Interviewer: The target is a DUF3788 family protein from Bacteroides fragilis.

Target sequence: MEQQVLTNPQLPPTPALLQEVLGDNFVNFNAVMTMLGNYDIISEWNYYKDGKSWLCKALYKKKTILWLSVWNNCFKLSFFFTEKTKVGIESLEISPAIKERFNQQKAAGKLLPLIIDVRDCTLLSDIEQIVEYKMRCK

Starting nanobody, numbered sequentially along the chain: DVQLVESGGGLVQPGGSLRLSCAASESIEGINSLAWYRQGPGEQRELVAVIVISVEKDYADSVKGRFTISRDNAKNMVYLLMSNLRPEDTAVYYCNRKGLGPWGQGTQVTVSS

Predicted structure:
């Protein structure tokens, strides 16, 4: 059963807590966070009442690039696109599985989420290309 | 597989408020997109509000500023807070995962003076 693990509003995520809950996957989390820092993307952790969990918002000059959530078996990166901006995803040289999952979603309003589950493998090149694309989107 | 049961509808005067509830039979924590739809008399079912990954919300233009979607993963609930209700909001309201069915019975909202 997949469950979020940062659900206590009194326990904000610290590096020590993140290392504990992510286990071996902490190295992948750090690789993503380092990459974001190289793009001057700032990370903010806040507790959100609708999900009753801590989420990380990644920002470039006040533009939201992605959301990060921590689960018992992975962490997830969520990017939001629109019908206008989804077309650029097809031209990226990223995993077909990511494109397939993204394209299977029906539009619900104007929001089209692209979600990557990071469990135990390197997806850094794919993630970086999507980050770069999102930074270019208006 | 996940059953979604709507409640909280009723008769209300124009300008009034109602809070609709949607109870899930299983955990909604892993469900990325949850939405409210409505179907008025003789009309097609239309999207009213959606919440995606528990942070991003979008609304039909006709309800922006008046309706608020929310969710409570601990209680397996989705809510629609409706304020400043109008006669054209009269409809059966449904909760669903991106409109993928199966649809529940819905809950009737009737706005009349």
């Amino acid at each position: 059963m997949e469950q979020q693990v940062l659900t206590n509003p009194q326990l904000p995520p610290t590096p020590a807590l993140l290392q504990e809950v992510l286990g071996d996957n902490f190295v992948n989390f750090n690789a993503v966070m380092t990459m974001l820092g190289n793009y001057d993307i700032i990370s903010e952790w806040n507790y959100y009442k609708d999900g009753k969990s801590w989420l990380c918002k990644a920002l470039y000059k006040k533009k939201t690039i992605l959301w990060l959530s921590v689960w018992n078996n992975c962490f997830k990166l969520s990017f939001f696109f629109t019908e206008k901006t989804k077309v650029g995803i097809e031209s990226l040289e990223i995993s077909p599985a990511i494109k397939e999952r993204f394209n299977q979603q029906k539009a619900a309003g104007k929001l089209l989420p692209l979600i990557i589950d990071v469990r135990d493998c390197t997806l850094l090149s794919d993630i970086e290309q999507i980050v770069e694309y999102k930074m270019r989107c208006k | 597989d996940v059953q979604l049961v709507e409640s909280g509808g009723g008769l209300v005067q124009p300008g009034g408020s109602l809070r609709l509830s949607c109870a899930a039979s299983e955990s909604i924590e892993g469900i990325n997109s949850l939405a409210w739809y409505r179907q008025g008399p003789g009309e097609q079912r239309e999207l009213v509000a959606v919440i995606v990954i528990s942070v991003e919300k979008d609304y039909a233009d006709s309800v922006k500023g008046r309706f608020t979607i929310s969710r409570d993963n601990a209680k397996n609930m989705v809510y629609l807070l409706m304020s400043n209700l109008r006669p054209e909001d009269t409809a059966v309201y449904y909760c669903n995962r991106k409109g993928l069915g199966p649809w529940g019975q819905g809950t009737q909202v009737t706005v009349s003076s």

Designer: Every structure and binding outcome here is computed, not measured.

Interviewer: Should I prioritize I to A at position 51 with E to D at position 56?

Designer: No, predicted binding falls sharply. In the starting design, our baseline, the binder's CDR2 loop rests I51 against target D50, while its E56 hydrogen-bonds to target W67 and lies against F80. Both replacements are shorter and may not reach, but the mutant has no reliable pose to show which matters.

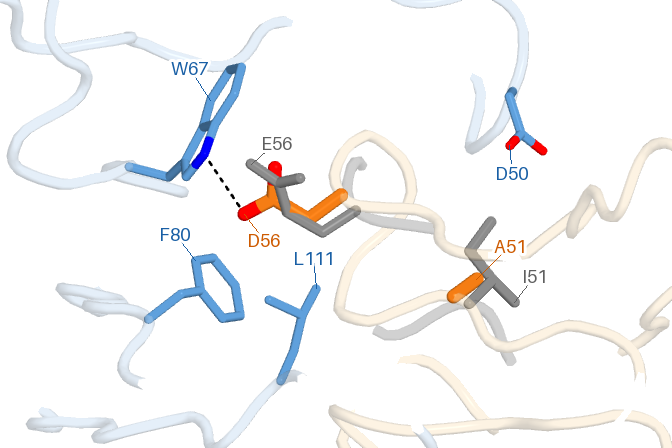
Binder I51A and E56D near target D50, W67 and F80, with old side chains gray, new ones orange and target residues blue. Dashes in these pictures mark polar contacts in a single prediction; a bond that most other predictions lack is treated as absent in the text.

Interviewer: Would I regret ordering G to S at position 30 with I to R at position 53?

Designer: Probably; predicted binding gets much worse. Binder G30 only grazes target W71, but I53 sits against the target's W67, S78 and F80. A charged arginine could be costly on that largely aromatic patch, though the model cannot place this mutant with confidence and the serine may contribute.

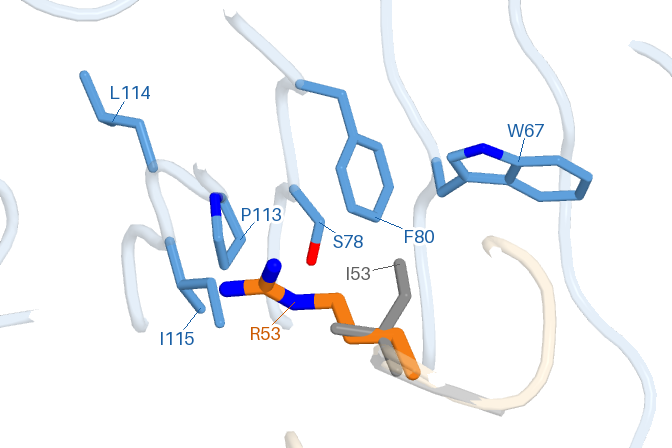
Binder I53R, overlaid on the baseline pose, near target W67, S78 and F80.

Interviewer: Do I to R at position 51, I to F at 53 and S to V at 54 weaken the interaction?

Designer: Yes, greatly, in the prediction. Binder I51 lies against target D50, S54 brushes D50 and G51, and I53 meets the aromatic patch. All three side chains grow, so crowding is plausible, but no trustworthy complex emerges to confirm it.

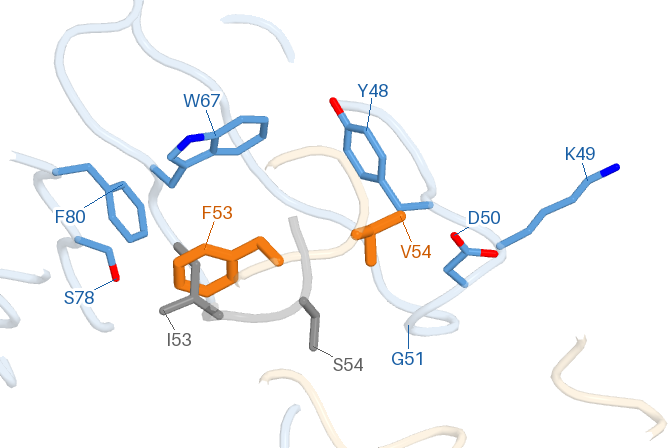
Binder I53F and S54V near target D50, G51, W67 and F80.

Interviewer: Would E to F at position 29, I to T at 51 and E to L at 56 help or hurt?

Designer: They are predicted to hurt badly. Binder E29, in CDR1, contacts target Q3, Q4 and W71 and hydrogen-bonds to the Q4 backbone. Phenylalanine's side chain cannot form such a bond, nor can leucine replace E56's bond to target W67. Threonine also trims the side chain facing target D50. With the pose uncertain, I cannot divide the blame.

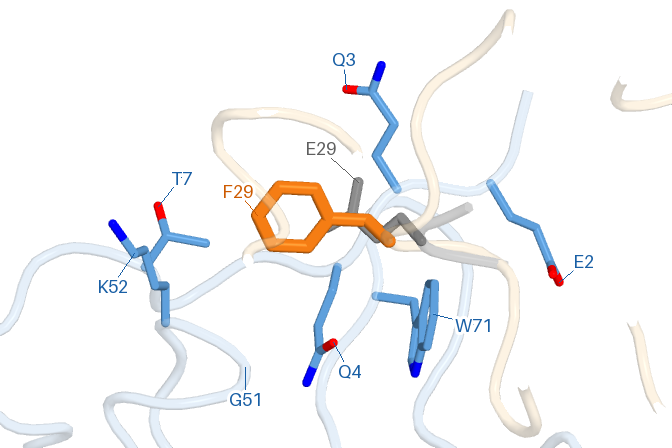
Binder E29F near target Q3, Q4 and W71.

Interviewer: Which way does binding move with I to Y at position 53 and L to F at 100?

Designer: Steeply downward, as modelled. Binder L100, in CDR3, scarcely reaches target K106, whereas I53 is settled against target W67, S78 and F80. A tyrosine ring may be too bulky there, but the substitutions come together and yield no dependable structure.

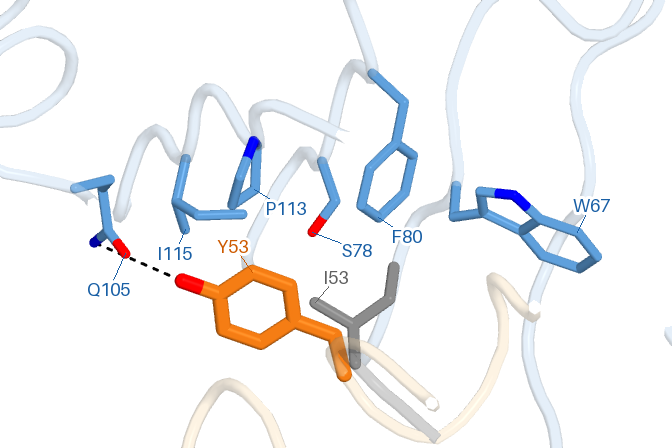
Binder I53Y near target W67, S78 and F80.

Interviewer: Consider V to G at position 50 with L to R at 100. Do they raise, lower or preserve binding?

Designer: They lower predicted binding a great deal. Glycine removes the binder side chain resting on target A108, and arginine brings positive charge near target K106. Either could be unfavorable, and the mutant finds no convincing placement.

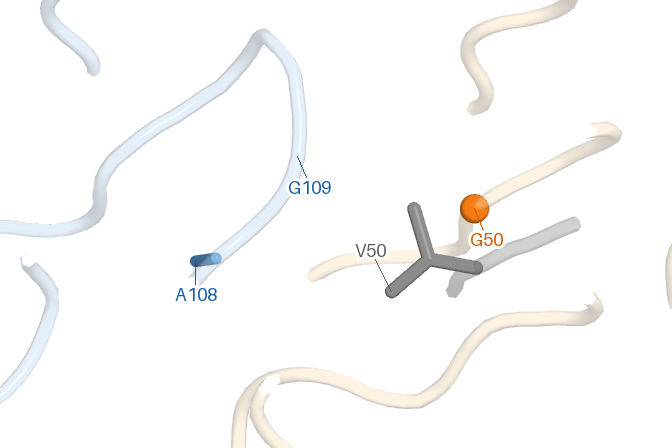
Binder V50G near target A108 and G109.

Interviewer: Is D to N at position 58 with K to F at 98 worth prioritizing?

Designer: No, expected binding drops sharply. Binder D58 hydrogen-bonds to the backbone of target K110 and contacts L111, while binder K98 skims target Q105 and K106. Asparagine gives up a negative charge beside a lysine, and phenylalanine brings a large nonpolar ring to polar neighbors. Without a credible pose, both explanations remain guesses.

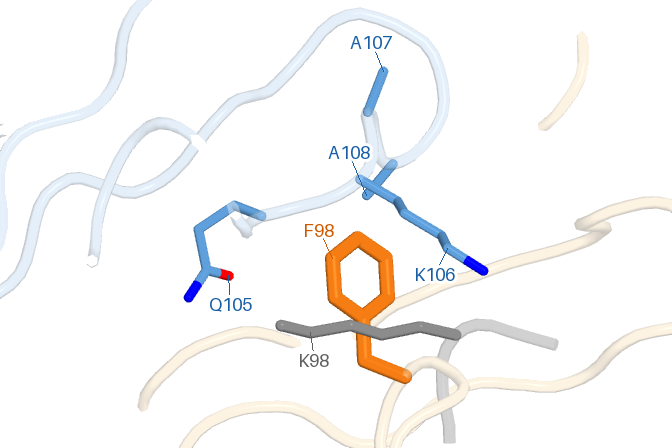
Binder K98F near target Q105, K106 and A108.

Interviewer: Would I regret I to L at position 53 on its own?

Designer: Probably; predicted binding gets worse. Leucine keeps target F80 and picks up I115, but leaves W67 and S78. Elsewhere, binder L47 loses target A108, and binder A74 loses target K52. Leucine is isoleucine's size but branches differently, which suggests that shape matters here as well as hydrophobicity.

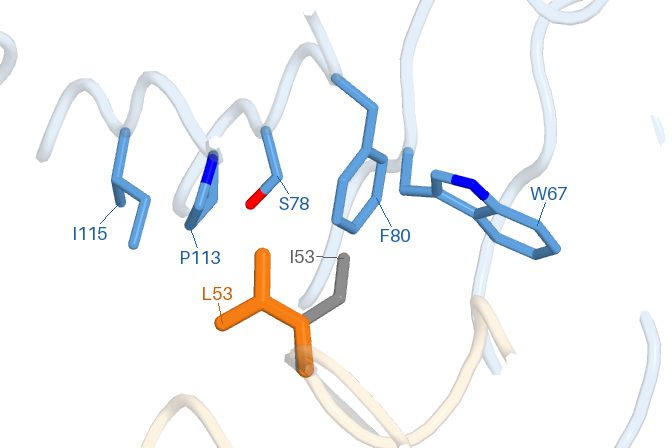
Binder I53L near target W67, S78, F80 and I115.

Interviewer: Does S to G at position 54 weaken the interaction?

Designer: Yes, severely, according to the model, which no longer settles on a pose. Binder S54 makes only glancing contact with target D50 and G51, so the contacts don't explain a loss this large. Glycine's flexibility might unsettle CDR2 in this particular sequence.

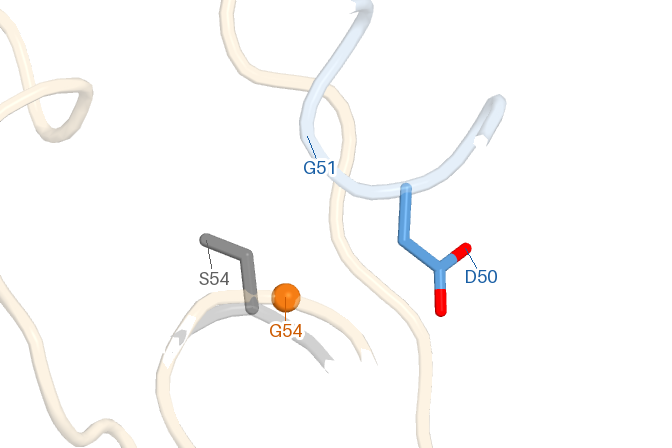
Binder S54G near target D50 and G51.

Interviewer: Would E to L at position 29, V to L at 50 and D to T at 58 help or hurt?

Designer: Hurt, and by a wide predicted margin. The binder gives up acidic side chains at positions that hydrogen-bond to the backbone of target Q4 and K110, and pushes a larger group toward target A108. No reliable complex results, so the baseline is still the starting design.

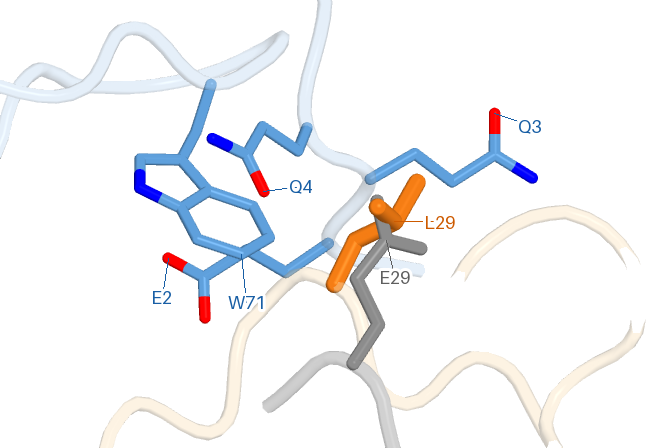
Binder E29L near target Q3, Q4 and W71.

Interviewer: In which direction does binding go with E to Y at position 29 and S to G at 54?

Designer: Upward: predicted binding improves, and this mutant becomes the baseline. Binder Y29 keeps target Q4, trades Q3 and W71 for T7 and K52, and hydrogen-bonds to the K52 backbone. Binder G54 lightly touches target Y48, D50 and G51. Binder L47 and V52 lose target A108 and L111, respectively.

Since the glycine alone fares so poorly, tyrosine evidently makes the difference, perhaps by offering both a ring and a hydroxyl. Whether glycine helps alongside it is unknown.

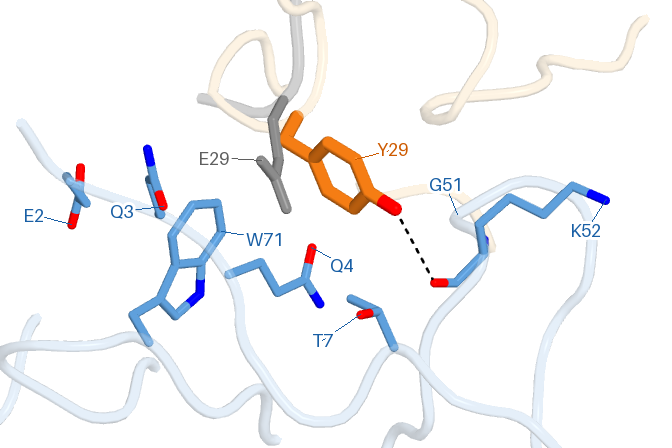
Binder E29Y near target Q4, T7, K52 and W71.

Interviewer: Does G to L at position 30 with I to F at 53 raise, lower or preserve binding?

Designer: It lowers predicted binding drastically. Binder G30 grazes target W71, and I53 now rests on target W67 and F80. Both substitutions add bulk, which may be more than these sites accept, though the placement is too uncertain to tell.

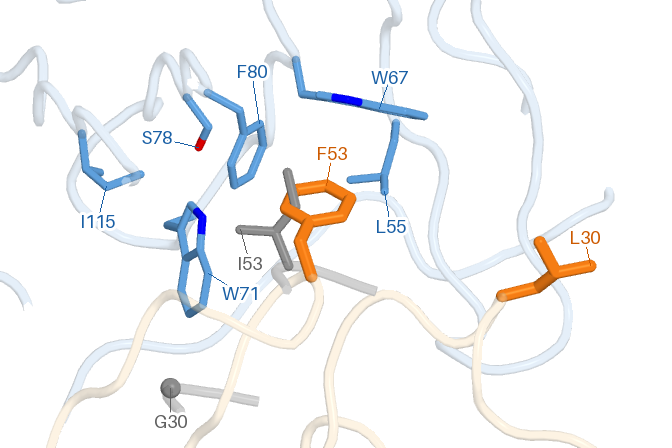
Binder G30L and I53F near target W67, W71 and F80.

Interviewer: Should I prioritize N to I at position 32?

Designer: Yes, predicted binding rises, making this the new baseline. Binder N32 contacts target I115; isoleucine keeps that and adds target W71 and K76. A nonpolar side chain likely suits a surface formed by a tryptophan ring, an isoleucine and a lysine's hydrocarbon stem. Binder Y29 also gains a backbone-to-backbone hydrogen bond with target Q4, and binder G99 bonds through its backbone to target K106.

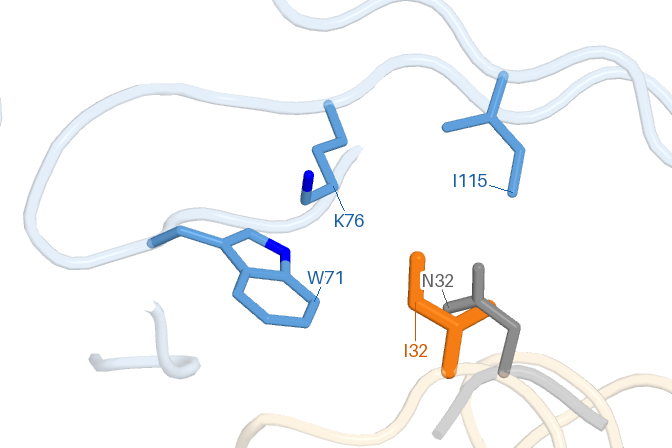
Binder N32I near target W71, K76 and I115.

Interviewer: On this baseline, is I to L at position 53 something I'd regret?

Designer: Probably; predicted binding is far worse. Binder I53 sits against target W67 and F80, and with leucine there is no dependable pose. I infer that leucine's branching fits poorly in these surroundings, but the contacts don't say why the penalty is larger than before.

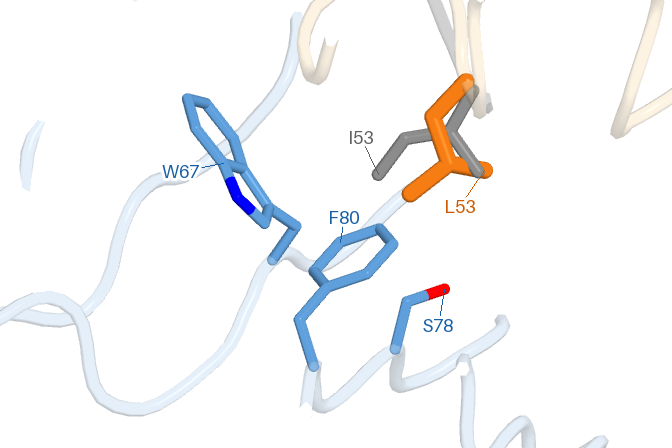
Binder I53L near target W67, S78 and F80.

Interviewer: Do V to F at position 52, G to L at 54 and G to D at 99 weaken the interaction?

Designer: Yes, the modelled interaction weakens greatly. Binder V52 lies against target F80 and P113, G54 skirts target D50 and G51, and G99's backbone bonds to target K106. Larger side chains could clash or reshape the loops, but no credible structure singles out a cause.

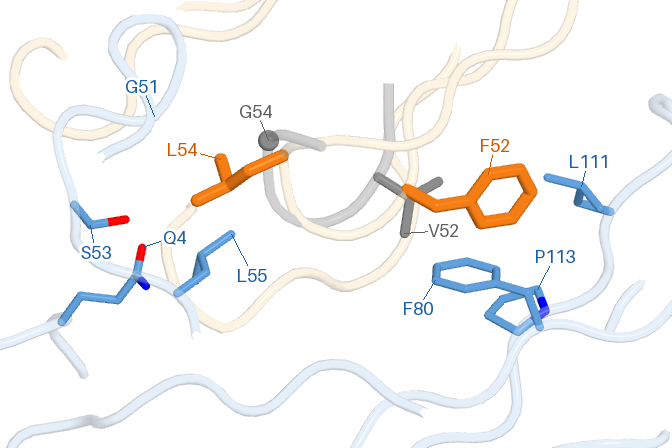
Binder V52F and G54L near target G51, F80 and P113.

Interviewer: Would S to T at position 27 with G to N at 54 help or hurt?

Designer: Hurt, in the prediction. Binder S27 hydrogen-bonds to target Q3, which threonine merely brushes. Binder N54 gains a hydrogen bond to target Q4 and closer contact with G51, yet the pair still falls short. The lost bond or a strained loop may outweigh those gains.

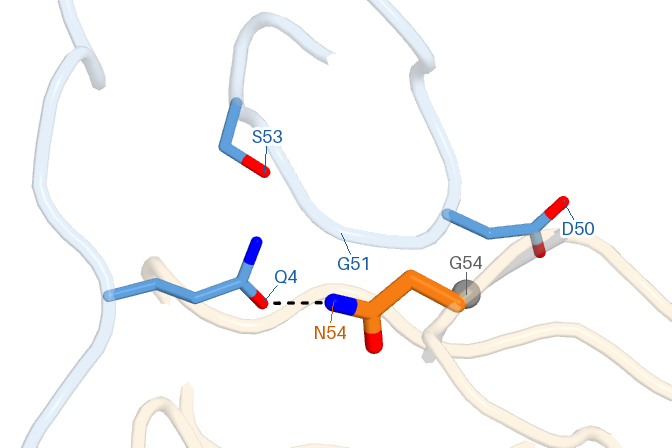
Binder G54N near target Q4, D50 and G51.

Interviewer: Which way does binding move with S to T at position 33, I to L at 53 and K to N at 98?

Designer: Upward: predicted binding improves, and all three are carried forward. Binder T33 just reaches target A108, where serine has no steady contact. Binder L53 leaves its close fit on target W67 and F80 for light touches on Q4, G51, L55, S69, W71 and S78.

Binder K98 hydrogen-bonds to target Q105 and the K106 backbone and rests on A108. N98 instead bonds through its own backbone to target K106 and also bonds to the A107 backbone, while binder G99 loses its bond to K106. Removing positive charge near that lysine may help. Leucine alone is unfavorable, so its partners seem to compensate or change its fit, but neither is isolated.

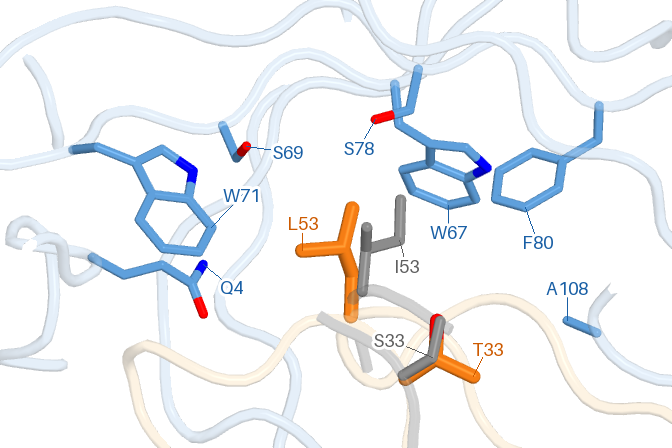
Binder S33T and I53L near target W67, W71, F80 and A108.

Interviewer: Which design comes out best overall?

Designer: That one. It carries Y29, I32, T33, L53, G54 and N98, has a confidently modelled interface, and is predicted to bind far better than the start.

Final sequence: DVQLVESGGGLVQPGGSLRLSCAASESIYGIITLAWYRQGPGEQRELVAVIVLGVEKDYADSVKGRFTISRDNAKNMVYLLMSNLRPEDTAVYYCNRNGLGPWGQGTQVTVSS

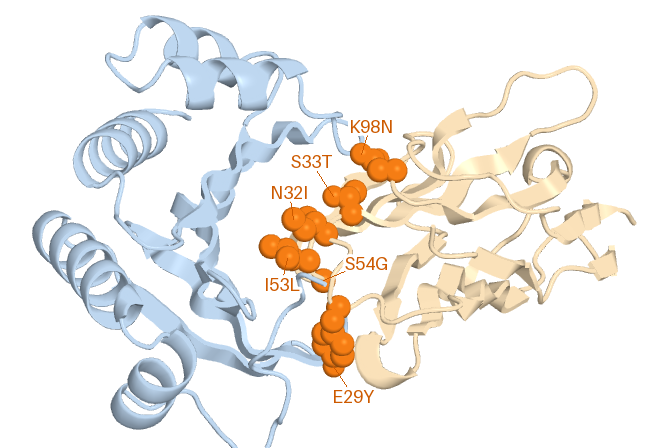
The final complex, with the target pale blue, the binder pale orange and side chains that differ from the start as orange spheres.

Interviewer: What does this target want from a binder?

Designer: In CDR1, the predictions favor a nonpolar I32 against target W71, K76 and I115, a tyrosine at 29 reaching target T7 and K52, and S27 bonding to target Q3. In CDR3, the best design uses a small polar N98 along target K106 and A107.

CDR2 carries much of the interface. The binder's compact hydrophobic V50, I51, V52 and V55 cover target A108, D50, F80, Y48 and W67. Binder E56 hydrogen-bonds to target W67, while binder K57 and D58 form salt bridges with target D50 and K110. In the framework, binder R71 through A74 hold target D50 through K52, with D72 salt-bridging that lysine.

The predictions favor keeping those residues and a small side chain at binder position 54. They disfavor aromatic or charged replacements at 53, although that evidence comes from combined substitutions. They also argue against judging a substitution apart from its partners: binder G54 and L53 each lower predicted binding alone, yet both appear in the best design.